# Designing a nanobody against a MIP18 family-like protein

The target is a MIP18 family-like domain-containing protein from Secundilactobacillus.

Target sequence: MTDETLLKAIQDQLQTVYEPQLMVDVYNLGLIYDITVAAGHCYITMTLPSMGCGCVPQVTDNVQQVCNQVDGISQTTVAVVWQPAWTPAKMNRIARITMQTNRG

Starting nanobody, numbered sequentially: QVQLVESGGGLVQSGDSLRLSCTASGRPVRDLVMGWYRQAPGKRRELVADISTDGDIYYADSVKGRFTISRDNTKDTVYLQMNSLKPEDTAVYYCNAFALDTLDTYWGKGTQVTVSS

Predicted complex (target, then binder):
Amino acid sequence: MTDETLLKAIQDQLQTVYEPQLMVDVYNLGLIYDITVAAGHCYITMTLPSMGCGCVPQVTDNVQQVCNQVDGISQTTVAVVWQPAWTPAKMNRIARITMQTNRG
Amino acid sequence: QVQLVESGGGLVQSGDSLRLSCTASGRPVRDLVMGWYRQAPGKRRELVADISTDGDIYYADSVKGRFTISRDNTKDTVYLQMNSLKPEDTAVYYCNAFALDTLDTYWGKGTQVTVSS
């Protein structure tokens, strides 16, 4: 399995993890800053829209769980960072369309 | 806040052209992601084209090469030039605006486009 194929599978799994305030997945929101895989270990660097959300443990646990489901991944480490701060400009077009549906 | 008024819809024949216009008030168009969606009977509303605040443009595959989105920031107006119309383009077309700073979305009331064979 190529690194590119493995990365795609991880990206697909990340699209199933939702940010609970915006109700859009963490990947399309632009919350995933880095994905690195080495020797069957997945390393995710990510952020959230606000440090004040009590949702950090829930979201990070969900990210770890879905990444571990990928064939070839035995373990996932999730690091949450607050710099650079997330802004709505980091959303891709899919997230923007989904957000519009959720909000009105 | 933002009000959107569409115009330019109508009944045309296959192969004809139409130009839709959408005028925005309440905020400058240059500060909004402006777009056109359409909804055919029995189908979900779908994105046809949009233009981002930085000028980046998207077209759905079904309309590429036939439709052109543009905006005039001085008139706060967005256009959809629809060429080579087909019966499958028949739908209600909605103007849409999205404010990245507030995450607010705004919809027009829609304009009917009907393409007969």

All structures and effects on binding described here are computed predictions, not laboratory measurements.

## Mutant 1

In which direction does D50L push the starting design's predicted binding?

Result: Downward. The binder's Asp50, in CDR2, forms salt bridges with target Arg93 and Arg96. Leucine cannot pair with these charges, which may explain why the mutant has no reliable placement. The starting design remains the parent sequence.

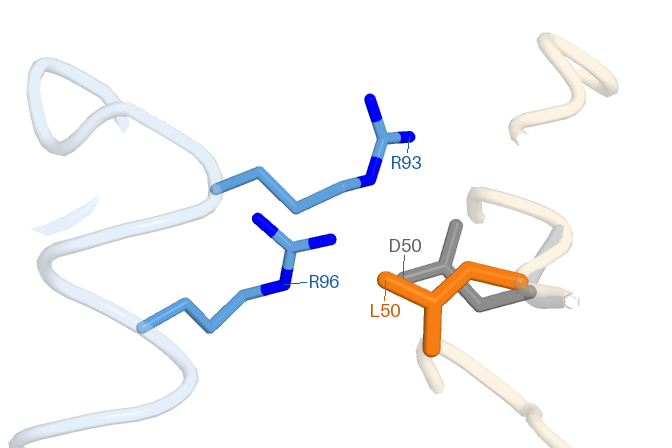
D50L overlaid on the parent's pose, with the old side chain gray, the new one orange, and target Arg93 and Arg96 blue. Dashes in these pictures mark polar contacts in a single prediction; the text counts only contacts that most of the models share.

## Mutant 2

Does A97T weaken the binder's predicted hold on the target?

Result: Yes, the hold is reduced. The binder's Ala97, in CDR3, has no consistent target contact, yet threonine leaves the pose uncertain. Contacts do not explain this, though the bulkier side chain may disturb the loop.

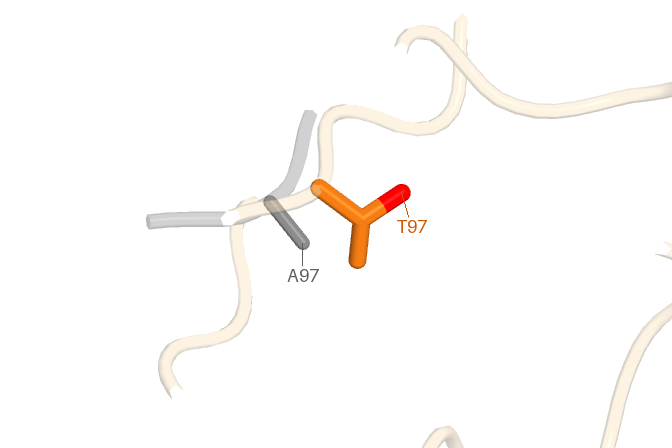
A97T, with no target residue close enough to draw.

## Mutant 3

Is the L103V mutant predicted to bind worse than the parent sequence?

Result: Yes, it is worse. The binder's Leu103, in CDR3, rests against target Pro88, Met99 and Arg103. With valine, no dependable pose emerges, perhaps because the shorter side chain cannot span this largely nonpolar patch.

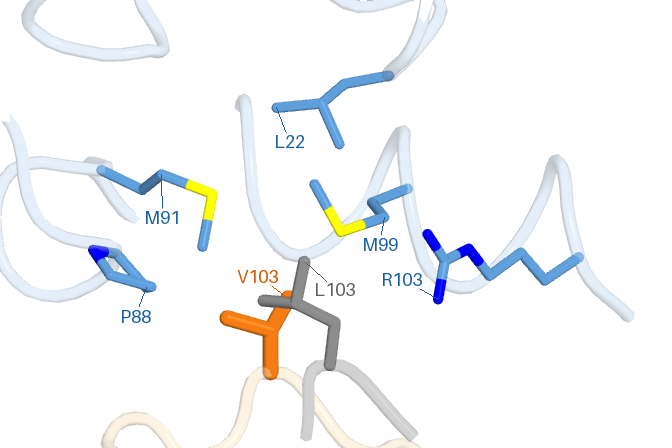
L103V beside target Leu22, Pro88, Met91, Met99 and Arg103.

## Mutant 4

Is predicted binding lost with S52E/Y58N/L100V?

Result: No, there is a large gain, and this becomes the parent sequence. In CDR2, Ser52 only grazes target Arg93 and Arg96, whereas Glu52 forms salt bridges with both. Asn58 lies against Arg93, as Tyr58 does. In CDR3, Val100 settles onto target Pro88, which Leu100 merely brushes.

Elsewhere, the binder's Tyr37 gains packing with target Gln100 and Thr101, and its Asn96 with Gln100, while its Asp50 loses the Arg96 bridge and its packing against Arg93. Better charge pairing and fit plausibly help, but no single mutation can be credited.

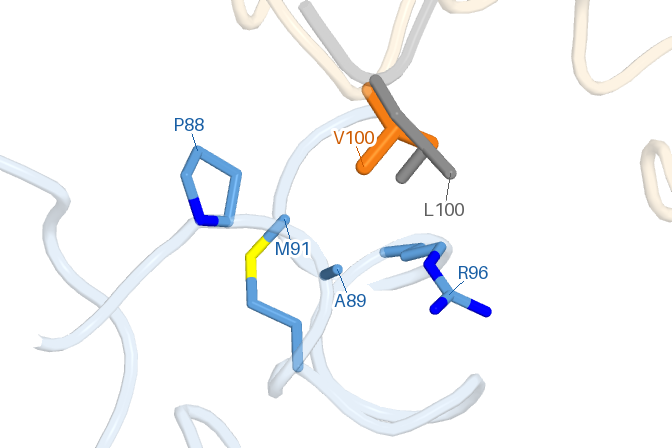
L100V beside target Pro88, Ala89, Met91 and Arg96.

## Mutant 5

After I57W/F98L/L103Y, how well is this binder expected to bind?

Result: Probably far less well than before. In the parent, CDR2's Ile57 skims target Arg93, and CDR3's Phe98 nestles against target Met91, Arg96, Met99 and Gln100. Leu103 contacts target Pro88, Met91 and Met99, with a backbone hydrogen bond to Arg103. The mutant cannot be placed reliably, and the three effects cannot be separated.

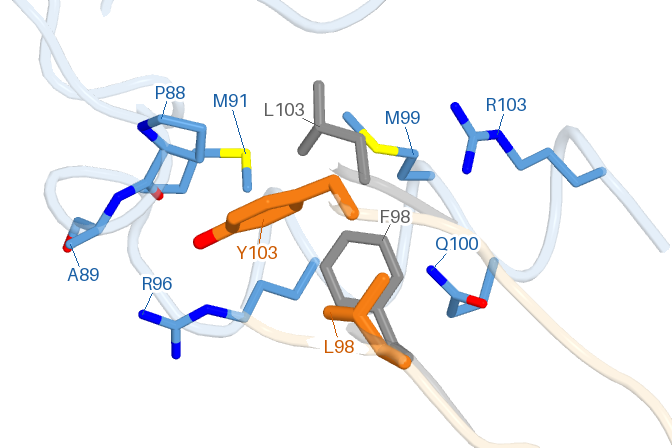
L103Y and F98L overlaid on the parent's pose, near target Pro88, Met91, Arg96, Met99 and Gln100.

## Mutant 6

Which is predicted to bind more tightly, the L103F mutant or the parent sequence?

Result: The parent, by a wide margin. Phenylalanine keeps binder position 103 hydrophobic, yet the pose becomes uncertain. Its rigid ring may not fit where leucine meets the target's proline and methionines.

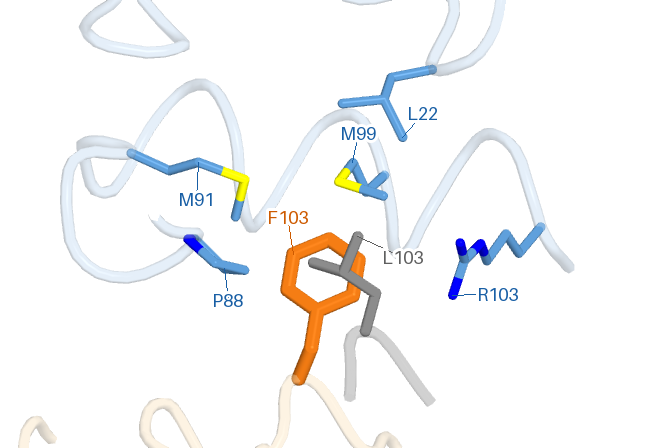
L103F beside target Leu22, Pro88, Met91, Met99 and Arg103.

## Mutant 7

In which direction does L103Q push predicted binding?

Result: Sharply downward, with no trustworthy pose. Glutamine is close to leucine in size, but its polar amide is probably a poor partner for target Pro88, Met91 and Met99.

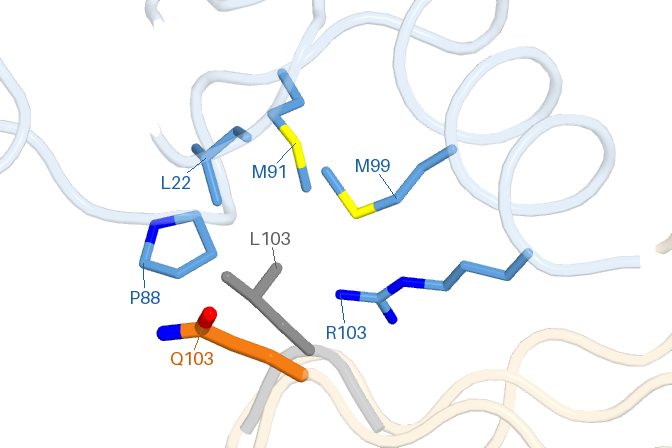
L103Q overlaid on the parent's pose, near target Pro88, Met91, Met99 and Arg103.

## Mutant 8

Does F98V loosen the binder's predicted grip?

Result: Yes, greatly. Valine keeps contact with target Gln100 but loses Met91, Arg96 and Met99, suggesting it is too small to replace the ring. The binder's Val100 leaves target Pro88 for Arg96 and a backbone hydrogen bond with Ala89. The binder's Leu103 also loses its hydrogen bond to target Arg103.

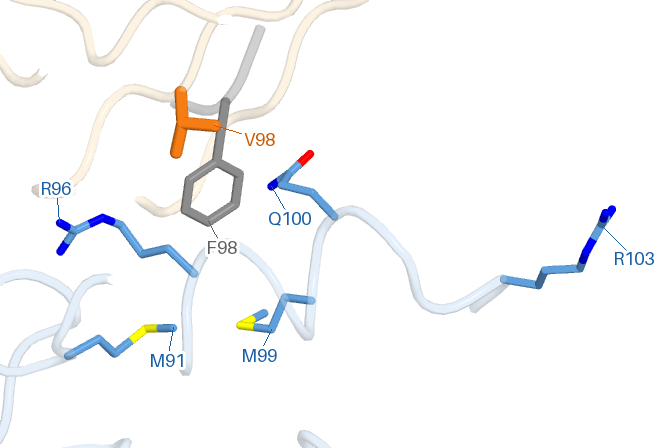
F98V beside target Met91, Arg96, Met99, Gln100 and Arg103.

## Mutant 9

Is the D101E mutant a worse binder than the parent sequence in the prediction?

Result: No, it is better, and it becomes the parent sequence. At this CDR3 position, aspartate and the longer glutamate both only graze target Pro88, so contacts do not explain the gain.

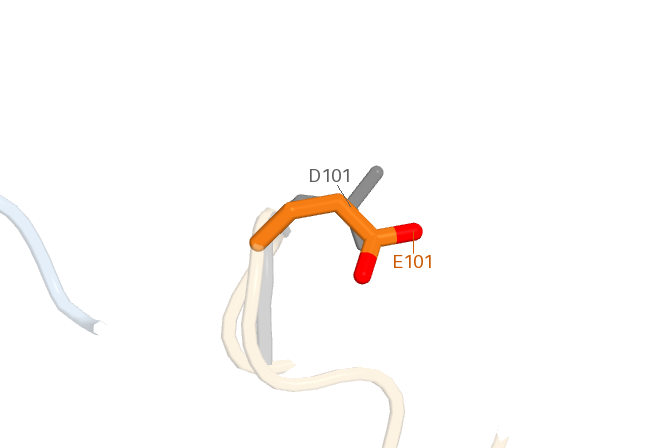
D101E, with no target residue near enough to show.

## Mutant 10

Is predicted binding lost with V100D?

Result: Yes, it declines steeply, and the pose is unresolved. The binder's Val100 sits against target Pro88, whose nonpolar ring probably offers nothing to offset stripping water from a charged aspartate.

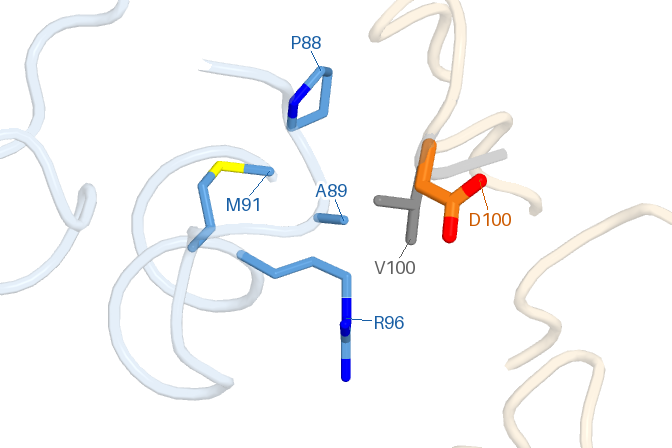
V100D beside target Pro88, Ala89, Met91 and Arg96.

## Mutant 11

After D56E, how well is this binder expected to bind?

Result: Probably much less well. The binder's Asp56, in CDR2, holds target Arg93 through a salt bridge and a backbone hydrogen bond. Glutamate has the same charge but makes no lasting contact, suggesting that side-chain length matters here.

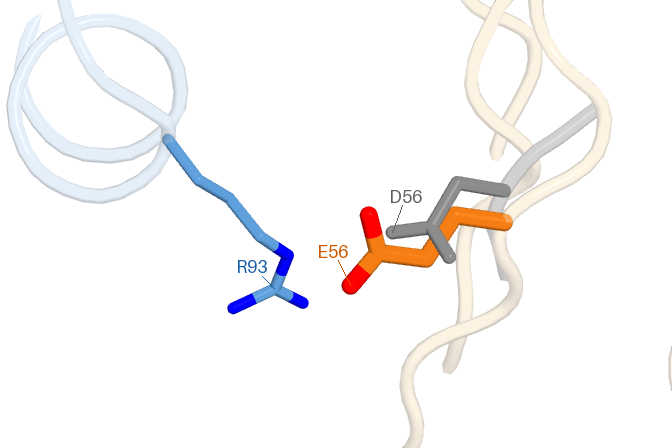
D56E beside target Arg93.

## Mutant 12

Which has the tighter predicted binding, the F98M mutant or the parent sequence?

Result: The parent, by far. Methionine reaches target Arg96 and Gln100 but misses Met91 and Met99. The binder's Arg45, Val100 and Thr105 also lose packing against target Gly104, Pro88 and Gln100, respectively. A flexible chain seems a poor substitute for the broad ring.

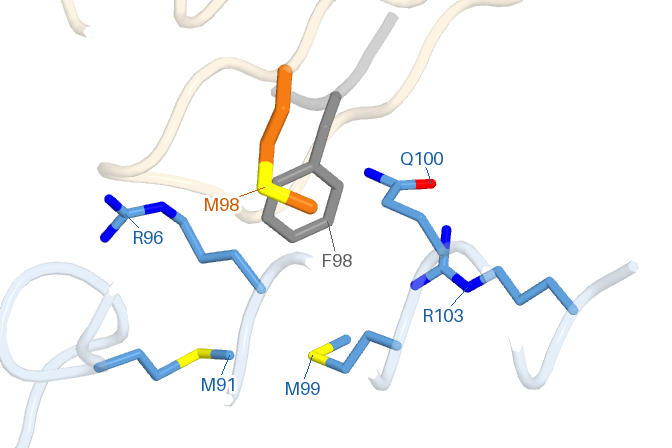
F98M beside target Met91, Arg96, Met99, Gln100 and Arg103.

## Mutant 13

In which direction does V100E push predicted binding?

Result: Steeply downward. Glutamate makes only glancing contact with target Pro88. The binder's Asn58 gains a hydrogen bond to target Arg93, but Glu52 loses its packing and salt bridge there, and Asp56 its backbone hydrogen bond. As with aspartate, an acid seems unwelcome beside the proline.

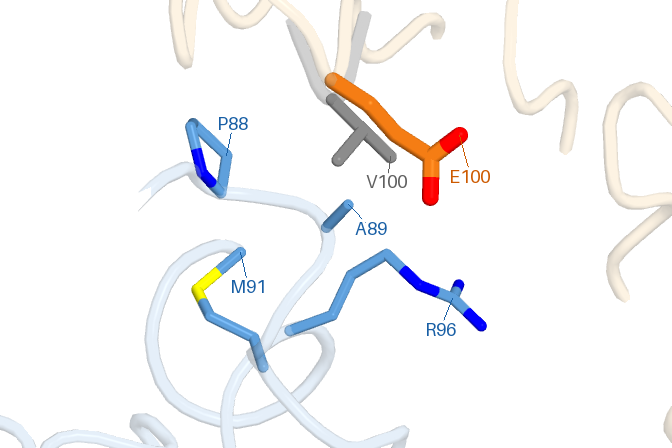
V100E beside target Pro88, Ala89, Met91 and Arg96.

## Mutant 14

Does E52Q/N58I/F98Y reduce the binder's predicted hold?

Result: Yes, severely, leaving no credible pose. Gln52 removes the charge paired with target Arg93 and Arg96, Ile58 puts a nonpolar group beside Arg93, and Tyr98 adds a hydroxyl to the ring that contacts the target's methionines. Any of these could contribute.

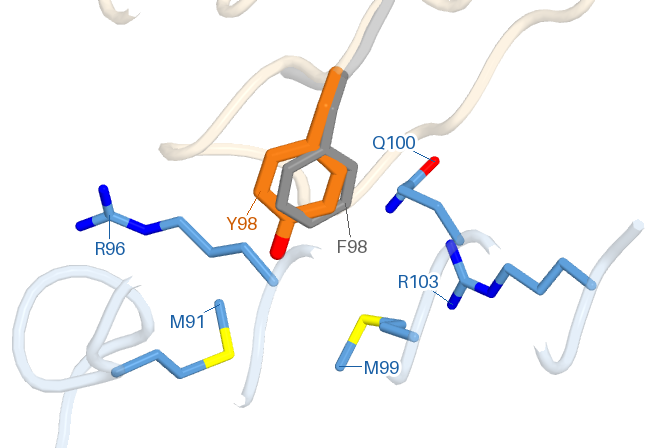
F98Y overlaid on the parent's pose, near target Met91, Arg96, Met99 and Gln100.

## Mutant 15

Is the E52D mutant predicted to bind worse than the parent sequence?

Result: No, it is about equivalent, and the parent is kept. The shorter aspartate loses Glu52's salt bridges with target Arg93 and Arg96 and has no steady contact. Those bridges may be dispensable, or nearby negative charge may suffice.

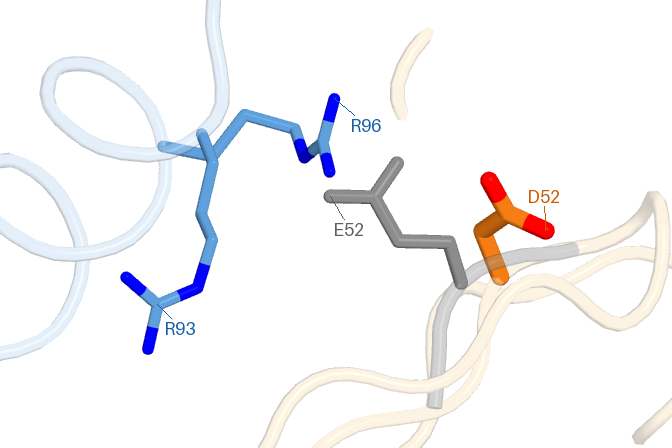
E52D beside target Arg93 and Arg96.

## Mutant 16

Is predicted binding lost with L103I?

Result: Yes, it declines. Isoleucine keeps target Pro88 and Met99 but loses Met91 and the backbone hydrogen bond to Arg103. The binder's Thr105 also stops packing against that arginine. Since isoleucine and leucine are isomers, shape is the likely cause.

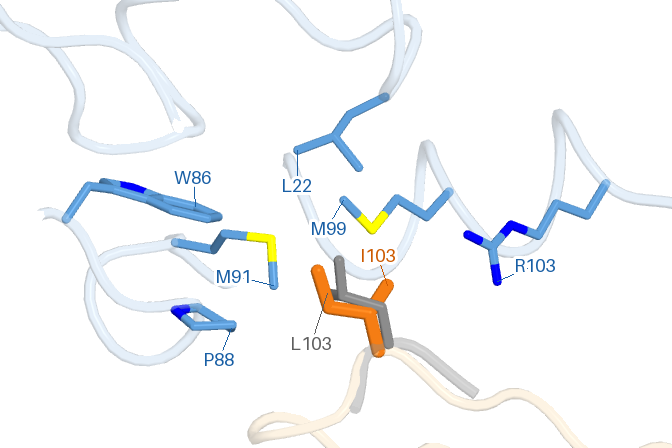
L103I beside target Leu22, Trp86, Pro88, Met91, Met99 and Arg103.

## Mutant 17

After D104S, how well is this binder expected to bind?

Result: Probably better than before, and this becomes the parent sequence. The mutation removes a negative charge from CDR3, but aspartate and serine alike only brush target Arg103, so contacts leave the gain unexplained.

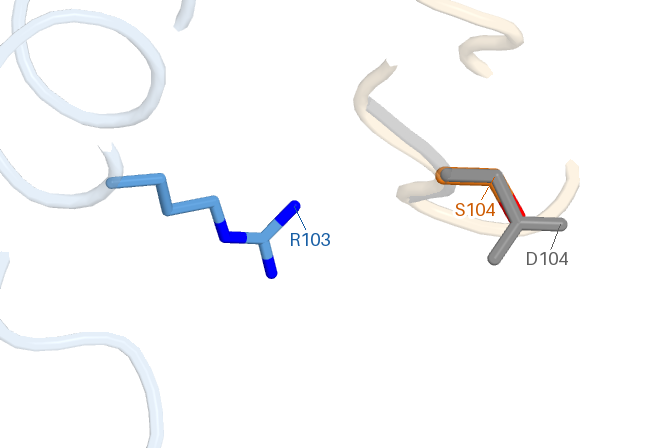
D104S beside target Arg103.

## Mutant 18

Which is predicted to bind more tightly, the L103D mutant or the parent sequence?

Result: The parent, by a large margin. Its Leu103 now contacts target Leu22 as well as Pro88, Met91 and Met99. Aspartate yields no convincing pose, probably because a short, charged side chain suits this hydrophobic patch poorly.

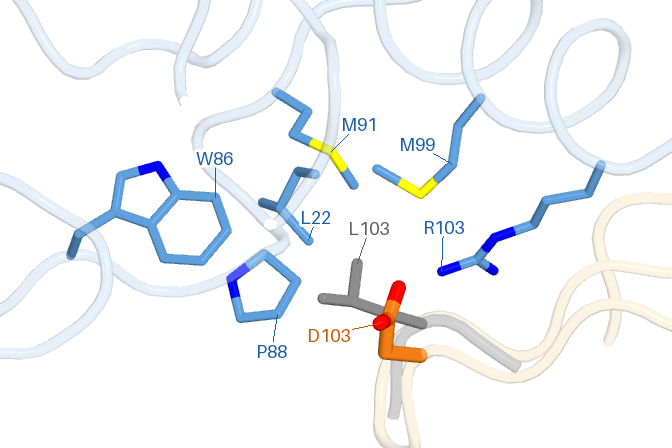
L103D overlaid on the parent's pose, near target Leu22, Pro88, Met91, Met99 and Arg103.

## What this target wants from a binder

The best design is mutant 17, carrying S52E/Y58N/L100V/D101E/D104S. It has a confidently modelled interface and is predicted to bind far better than the starting design.

Final sequence: QVQLVESGGGLVQSGDSLRLSCTASGRPVRDLVMGWYRQAPGKRRELVADIETDGDINYADSVKGRFTISRDNTKDTVYLQMNSLKPEDTAVYYCNAFAVETLSTYWGKGTQVTVSS

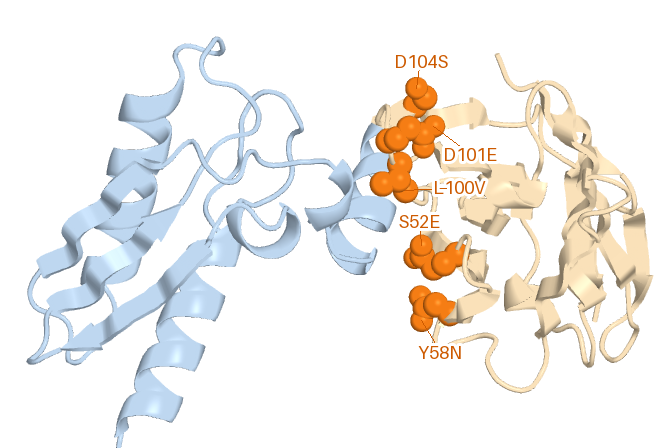
The final complex, with the target pale blue, the binder pale orange and side chains that differ from the start as orange spheres.

The predictions favor closely fitting hydrophobic side chains in CDR3: Phe98 against target Met91, Arg96, Met99 and Gln100, Val100 against target Pro88, and Leu103 against target Leu22, Pro88, Met91 and Met99. They also favor acids in CDR2 facing target Arg93 and Arg96, with aspartate at binder positions 50 and 56 and either glutamate or aspartate at 52.

The binder's Asn96 and Thr105 hydrogen-bond to target Gln100, and framework residues Tyr37, Arg45, Leu47 and Trp107 add packing, though none of these is tested by mutation. Glu101 and Ser104 are favored in the binder without an evident contact to explain why.

The predictions argue against replacing the binder's Phe98 or Leu103, even with other hydrophobic residues, and against acids at its position 100, leucine at 50, glutamate at 56 or threonine at 97.